Mutating a nanobody against a DUF6894 family protein

The target is a DUF6894 family protein from Acetobacteraceae, or possibly one domain of it: MPRFFFDIDDGETQSTDEEGTELLDGEAASREATSVLPEIARNRRLGGNRRDLTCDVRNGGGQVIFTTSLSQVGRWLKQPLQEVS

The starting nanobody, numbered sequentially along its chain, is: EVQLVESGGGLVEAGGSLRLSCVASGLTSLLYETAWFRQVPGQEREFVSHIGSSSGDTYYADSVKGRFTISRDNAKNAMYLQMNELKPDDTAVYYCAAMLPNIGSPSDPSGVDFWGQGTQVTVSS

Computed backbone of the complex, before any changes:
């Protein structure tokens, strides 16, 4: 099976995958990349009001063939504590 | 829920052998790698061994090379550490760890996403 490489940026740390994962094809790799981002968001603490998670899928030739992102944006519509000067 | 369950720890005399097992469940992504770490109370967790999920390449800390052997059984979703020629210095809590791939081997405990509960290995003189 072809091998795909998953480079992940969680907004604080960027990793470069040098191990790779053998998967049936590029569609399988795209599904794996898409499904891992919610797992990261669930398992790693979110910071601030904006968090952007990105996963790039590279093929065996080193070319990025798929990118996916997950963004969570929160904003206060009323301040929970009125201590802003 | 991700669970990493270690087993096989115990008390053994120096020169003896133990075999540790780690069974992973709840890892829904195929991207996670697993590795062995150990910790002496009051010290940082230190890398022991890793086997690459695709490559099958094995990695060992210098202090255990030639004495420890890592292996994997994909059918059982299990990773094993055969520990031979045990020394009192090998006394520690041994942890199974799961992390997403990074540059080089997974030797940095700060990059670990999930830890097991640990299994105590005690080597008496």
């Amino acid at each position: 099976m072809p091998r795909f490489f998953f480079d992940i940026d969680d907004g604080e740390t960027q990793s470069t995958d040098e191990e790779g994962t053998e998967l049936l094809d590029g569609e399988a790799a795209s599904r794996e990349a898409t499904s891992v981002l919610p797992e990261i968001a669930r398992n790693r603490r979110l910071g601030g009001n904006r968090r952007d998670l990105t996963c790039d899928v590279r093929n065996g030739g080193g070319q990025v063939i798929f990118t996916t992102s997950l963004s969570q944006v929160g904003r206060w519509l009323k301040q929970p504590l009125q201590e802003v000067s | 829920e991700v669970q990493l369950v270690e087993s096989g720890g115990g008390l053994v005399e120096a020169g003896g052998s133990l075999r540790l097992s780690c069974v992973a469940s709840g890892l829904t992504s195929l991207l996670y790698e697993t590795a062995w770490f150990r910790q002496v109370p009051g010290q940082e967790r230190e890398f022991v061994s890793h086997i690459g999920s695709s490559s099958g390449d094995t990695y060992y800390a210098d202090s255990v090379k030639g004495r420890f052997t890592i292996s994997r059984d994909n059918a059982k979703n299990a990773m094993y550490l055969q520990m031979n020629e045990l020394k009192p210095d090998d006394t520690a809590v041994y942890y199974c760890a799961a992390m997403l791939p990074n540059i080089g081997s997974p030797s940095d405990p700060s990059g670990v996403d999930f830890w097991g509960q640990g299994t105590q290995v005690t080597v008496s003189s």

Every structure and effect on binding described here is a computed estimate, and none has been measured.

The first trial, Ser53→Thr in the binder's CDR2, is predicted to destabilize the complex. The serine hydrogen-bonds through its backbone to target Glu19, which the threonine only grazes. Binder Ser54 and Ser55 also lose their backbone bonds to Glu19, so branching close to the main chain may unsettle this whole stretch of the loop.

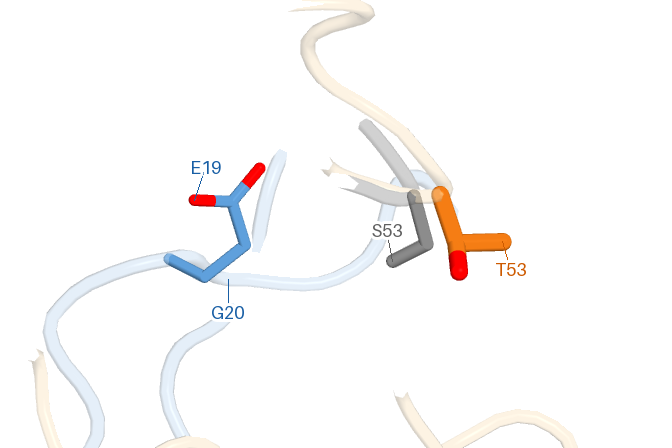
Ser53→Thr near target Glu19 and Gly20, with the old side chain in gray, the new one in orange and target residues in blue. Throughout, dashed lines are the polar contacts of just the one model drawn; the text follows the consensus of the predictions, so the two can differ.

Leu100→Phe, in CDR3, ranks far worse. The leucine rests against Ile40 on a target helix, while the phenylalanine spreads across Val36, Glu39 and Ile40. It touches more of the target, but a rigid, flat ring probably fits this surface less well than leucine does.

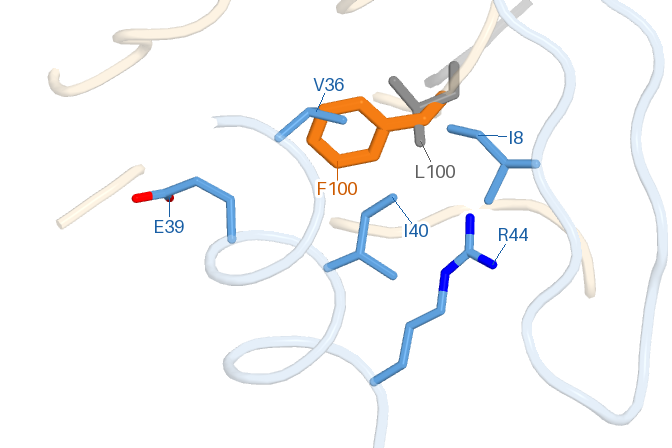
Leu100→Phe with target Ile8, Val36, Glu39, Ile40 and Arg44.

In CDR1, Ser29→Phe is computed to be unfavorable. The serine sits at the edge of contact with Glu32, Val36 and Glu39 of the target helix, and the ring finds no lasting partner. Neighboring binder Thr28 gains packing on target Glu32 while Leu30 loses it, which suggests that the loop shifts to accommodate the bulk.

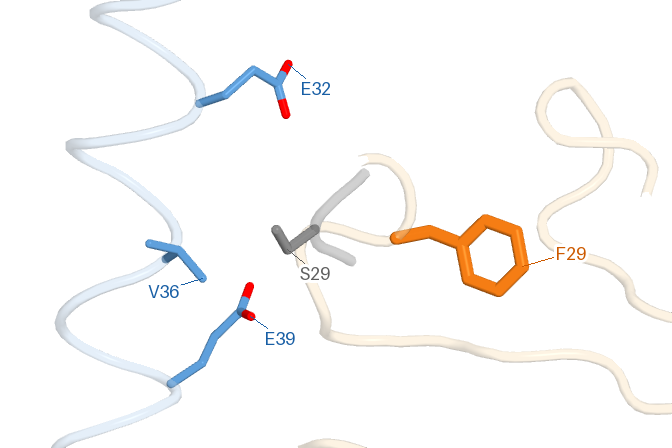
Ser29→Phe with target Glu32, Val36 and Glu39.

Ile103→Tyr, in CDR3, gives a predicted loss. Both residues pack against target Thr16 and make a main-chain hydrogen bond with it, and the tyrosine also reaches Glu18. No lost contact explains the result, although a large aromatic may be awkward beside this polar target loop.

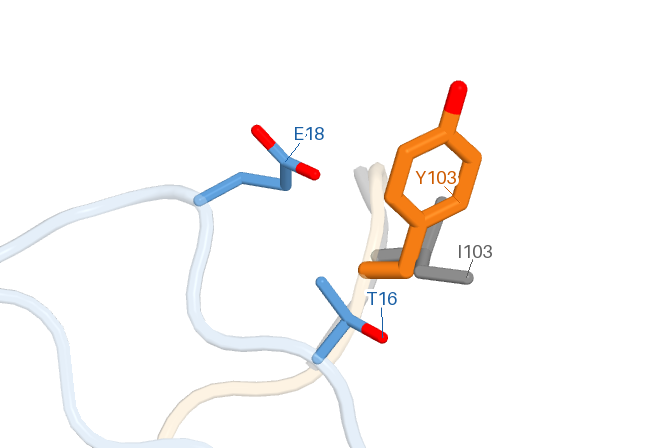
Ile103→Tyr with target Thr16 and Glu18.

The CDR2 mutation Ser55→Gln is predicted to impair binding severely. Serine hydrogen-bonds to target Glu19 through both backbone and side chain, whereas glutamine holds no consistent contact with the target. Binder Leu31 also comes away from target Thr21. A short hydroxyl seems to meet the glutamate at a distance that the longer amide cannot match.

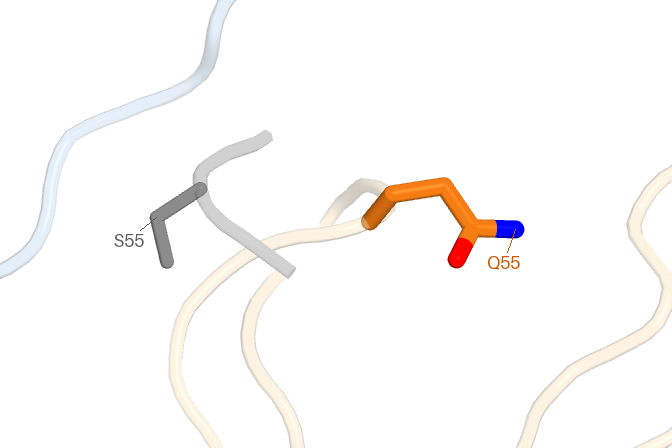
Ser55→Gln, with the old binder superposed on the new pose and no target residue near enough to draw.

Leu100→Ile ranks worse. The CDR3 residue trades its packing on target Ile40 for packing on Val36 and a backbone hydrogen bond to Arg44. The two side chains are isomers, so the difference most likely lies in shape: moving the branch toward the backbone changes which part of the helix is covered.

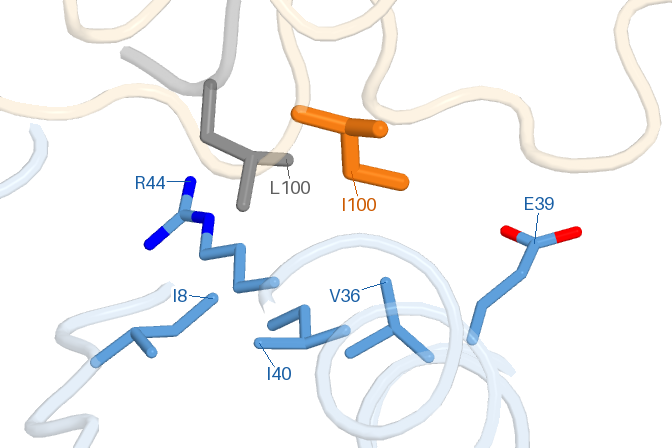
Leu100→Ile with target Ile8, Val36, Glu39, Ile40 and Arg44.

With Pro101→Thr, also in CDR3, the predicted loss is large. Proline lies against target Asp17, but threonine only brushes Asp17, Glu19 and Thr21. Binder Asn102 picks up contacts, yet Leu31 leaves target Thr21, and Ser53 and Ser54 lose their backbone bonds to Glu19. Proline's ring restricts the backbone, and that stiffness may help seat all three binder loops.

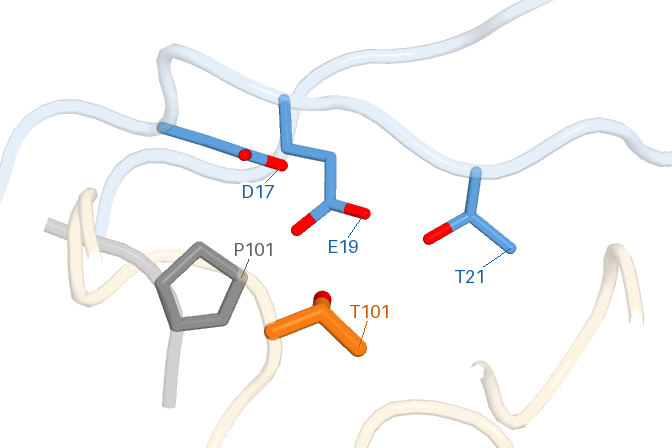
Pro101→Thr with target Asp17, Glu19 and Thr21.

Ile103→Ala is predicted to improve binding. The main-chain hydrogen bond to target Thr16 survives, side-chain packing moves from Thr16 to Glu18, and binder Pro101 now touches Glu19. Taken with the tyrosine result, this suggests that the position works mainly through its backbone and that a small side chain lets CDR3 settle against the target loop. The mutation is carried forward in the best design so far.

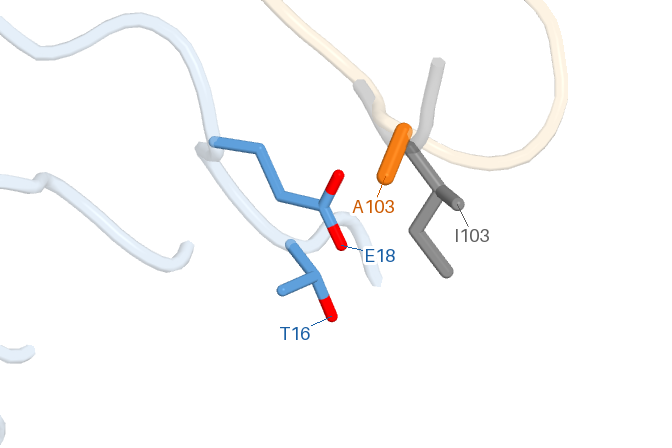
Ile103→Ala with target Thr16 and Glu18.

On that background, Asp113→Asn near the end of CDR3 is computed to be unfavorable. The aspartate forms a salt bridge with target Arg44, while the neutral asparagine simply leans on Asn43. New hydrogen bonds from binder Tyr32 and Pro101 do not make up for it. Since the two side chains are nearly the same size, the missing charge is the likely cause.

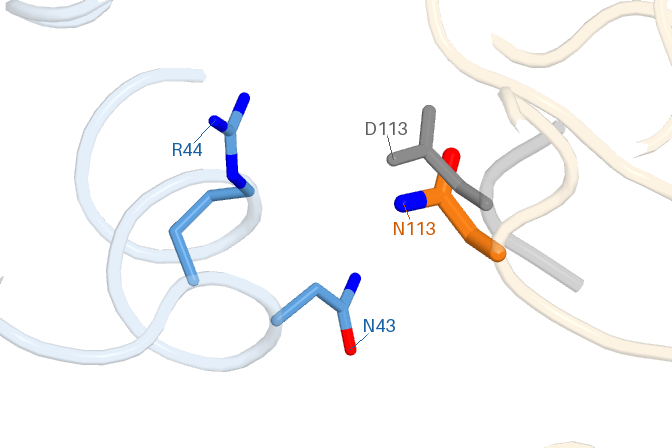
Asp113→Asn with target Asn43 and Arg44.

Leu100→Phe, now tried alongside Ala103, is predicted to destabilize the complex. As before, the ring extends beyond leucine's contact with target Ile40 to Val36 and Glu39. In CDR1, Ser29 loses its packing on Val36 and Tyr32 loses its packing on Glu39, so the ring may be taking helix surface from the binder's own residues.

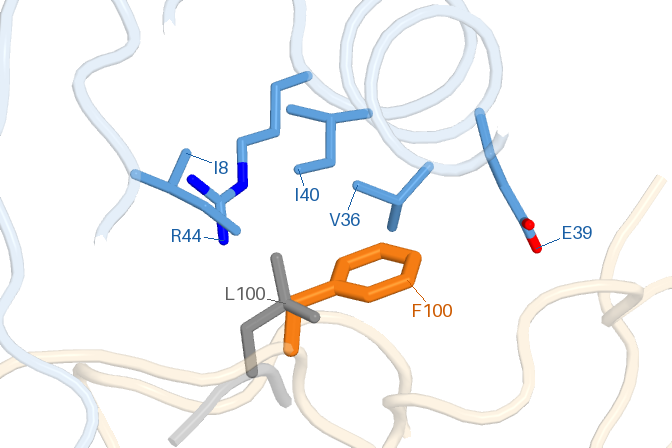
Leu100→Phe in the Ala103 design, with target Ile8, Val36, Glu39, Ile40 and Arg44.

Ser53→Lys ranks better. In the best design so far, this CDR2 serine makes only glancing contact with target Glu19 and Gly20. Lysine restores the backbone hydrogen bond to Glu19 and both packs against and hydrogen-bonds to Thr21, while binder Ser54 gains packing on Glu19. Unlike threonine, lysine is unbranched and can reach along the target loop. Its positive charge may also suit this acidic region, although no salt bridge appears. Lys53 joins Ala103 in the best design so far.

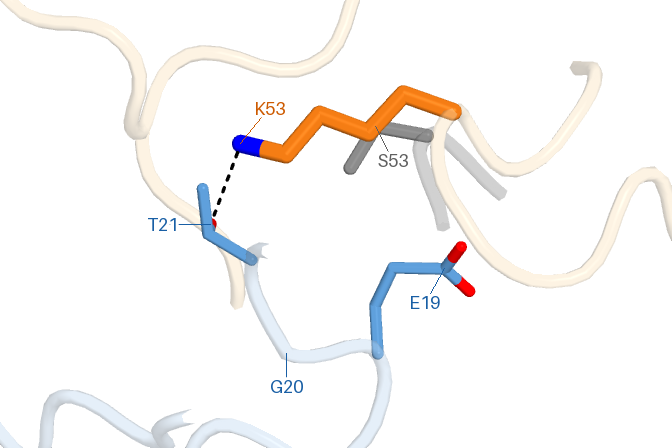
Ser53→Lys with target Glu19, Gly20 and Thr21.

Asp113→Glu brings a predicted loss. Glutamate keeps the salt bridge to target Arg44 and adds hydrogen bonds to Asn43, but CDR1 rearranges: Leu31, Tyr32 and Glu33 lose their packing on target Thr21, Glu39 and Glu19, respectively, as other contacts form. The extra methylene may nudge the binder out of position, so charge alone does not appear sufficient here.

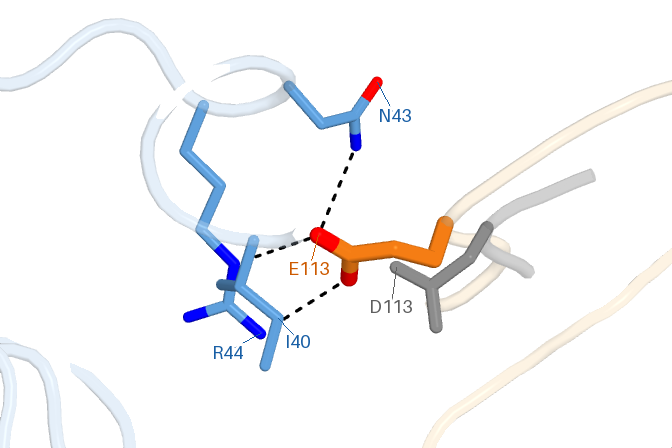
Asp113→Glu with target Ile40, Asn43 and Arg44.

Asp113→Asn, repeated with Lys53 present, is predicted to impair binding sharply. Again the salt bridge to target Arg44 gives way to packing on Asn43. Binder Lys53 gains a salt bridge to target Glu19 but loses its hydrogen bond to Thr21. An ion pair elsewhere apparently cannot stand in for the one that aspartate makes.

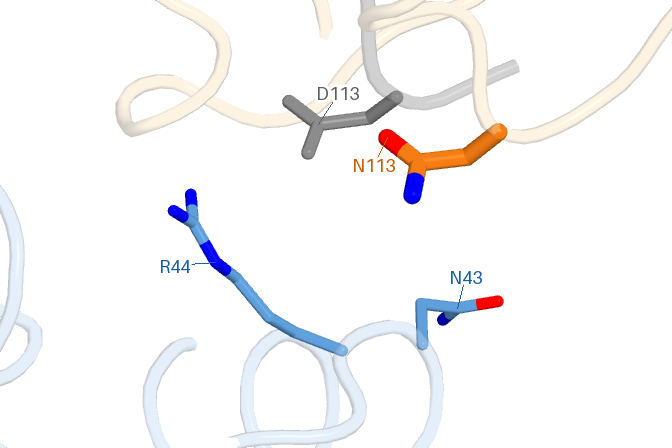
Asp113→Asn in the Lys53 design, with target Asn43 and Arg44.

Back in CDR1, Ser29→Asn is computed to be strongly unfavorable. Where serine hardly meets the target helix, asparagine hydrogen-bonds to Glu32 and Ser35 and packs on Val36. Across the interface, however, binder Glu33 loses its packing on target Glu19 and Lys53 loses its bond to Thr21. As with phenylalanine, a larger residue here seems to disturb contacts beyond its own.

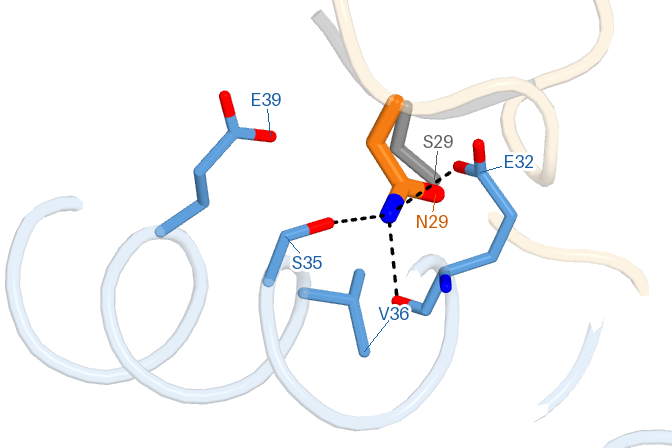
Ser29→Asn with target Glu32, Ser35, Val36 and Glu39.

Ser55→Lys ranks worse. Lysine keeps the backbone bond to target Glu19 and packs against it, but gives up serine's side-chain hydrogen bond and brings its charge close to target Arg3. Binder Lys53 loses its bond to Thr21 as well. Repulsion from the arginine may contribute, though what this mutation shares with the glutamine is the loss of the short hydroxyl.

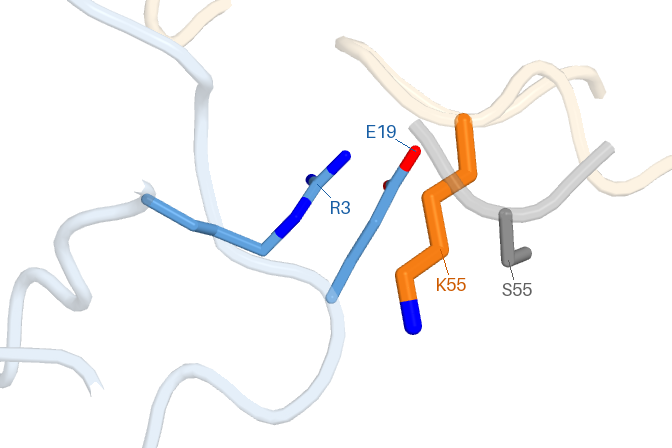
Ser55→Lys with target Arg3 and Glu19.

Gly52→Phe, in CDR2, is predicted to destabilize the complex substantially. Glycine scarcely touches target Glu19, whereas the ring presses against it. Binder Lys53 loses its backbone bond to Glu19, Glu33 loses its packing there, and Asp57 ends up near that like charge. The glycine probably leaves the room that the target glutamate needs to reach its partners.

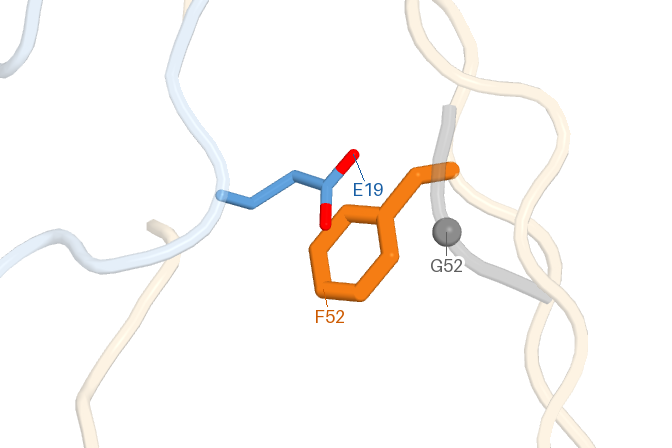
Gly52→Phe with target Glu19.

Ser54→Thr leaves the ranking essentially unchanged. Threonine preserves this CDR2 residue's backbone hydrogen bond to target Glu19 and its bond to the main chain of Gly20, and adds packing on Arg3 and Glu22. There seems to be space for the methyl group but little to gain from it, and the best design so far keeps serine.

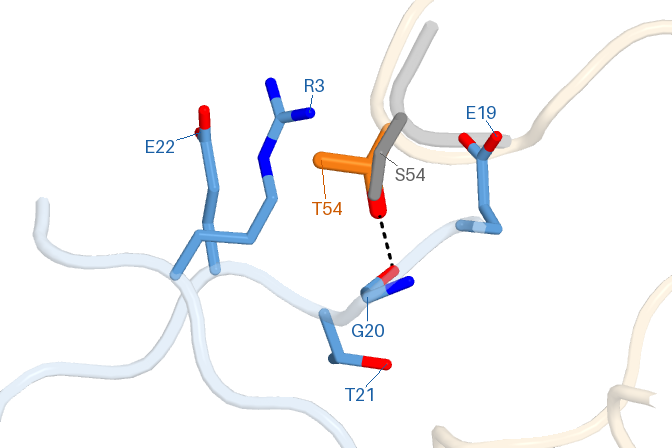
Ser54→Thr with target Arg3, Glu19, Gly20, Thr21 and Glu22.

Thr34→Met, in CDR1, is a predicted loss. Neither residue makes sustained contact with the target, so any effect is presumably indirect. Binder Thr28 and Tyr32 gain hydrogen bonds to target Glu39, while Leu30, Glu33 and Lys53 lose packing on target Glu32, Glu19 and Thr21. The longer side chain may alter how the loop is supported.

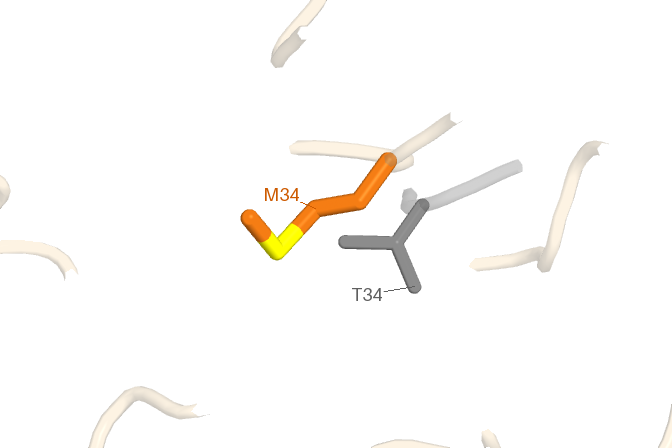
Thr34→Met, with no target residue close enough to show.

Asp57→Ser, in CDR2, ranks much worse. Here too, neither side chain holds on to the target. Binder Lys53 gains a salt bridge to target Asp17, but Leu31, Tyr32 and Glu33 all lose packing contacts. The aspartate may help organize the binder's loops, though the contacts do not show why the penalty is so large.

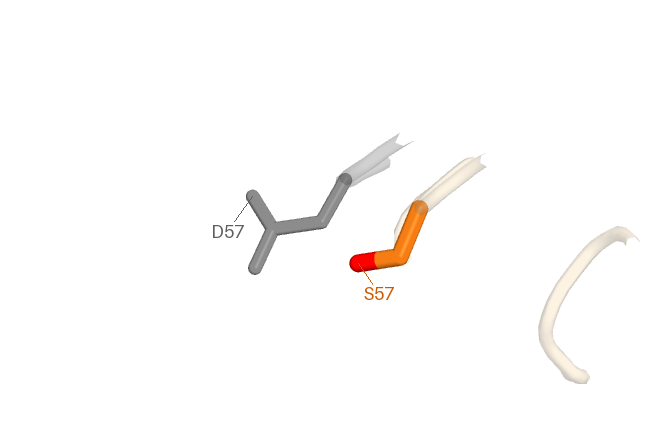
Asp57→Ser, with no target residue within drawing range.

The best design overall carries Ile103→Ala and Ser53→Lys. It ranks better than the starting nanobody, and its interface is predicted with moderate confidence.

Its sequence is: EVQLVESGGGLVEAGGSLRLSCVASGLTSLLYETAWFRQVPGQEREFVSHIGKSSGDTYYADSVKGRFTISRDNAKNAMYLQMNELKPDDTAVYYCAAMLPNAGSPSDPSGVDFWGQGTQVTVSS

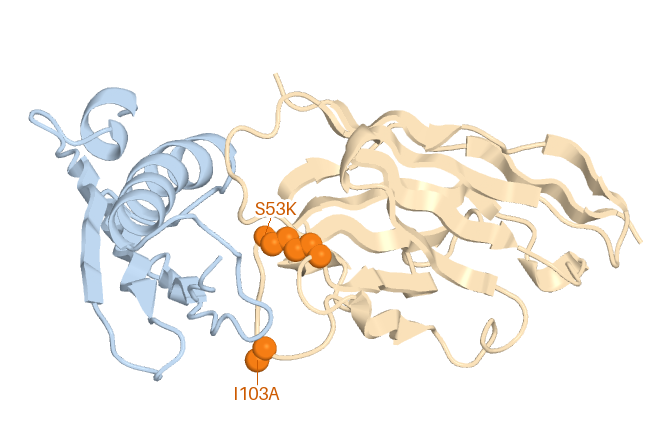
The final complex, with the target in pale blue, the binder in pale orange and the side chains that differ from the start as orange spheres.

Against this target, the predictions favor a binder that engages both the acidic loop from Ser15 to Glu22 and the helix running from Glu32 to Asn43. Target Glu19 is the focus of the loop contacts, taking backbone hydrogen bonds from binder positions 53 to 55. The preferred arrangement there is glycine at 52 to leave room, lysine at 53 to reach target Thr21, serine or threonine at 54, and serine at 55. In CDR3, Pro101 lies on target Asp17, and a small alanine at 103 does best while the backbone pairs with Thr16.

The hydrophobic surface favors leucine at binder position 100, against target Ile8, Val36 and Ile40, over either phenylalanine or isoleucine. Binder Leu31 covers target Phe6, Thr21 and Val36, and Leu30, Tyr32 and Phe114 line the helix, although these four were not varied. At position 113, aspartate appears to supply both the charge and the length that suit target Arg44.

The predictions argue against larger residues at binder positions 29, 52 and 55, threonine at 53 or 101, and an aromatic at 103. They also favor keeping Thr34 and Asp57, although neither has a lasting contact with the target. Extra contacts at one position are a poor guide here, since they often come with a computed loss, especially when the bonds to the target's Glu19 and Thr21 are disturbed.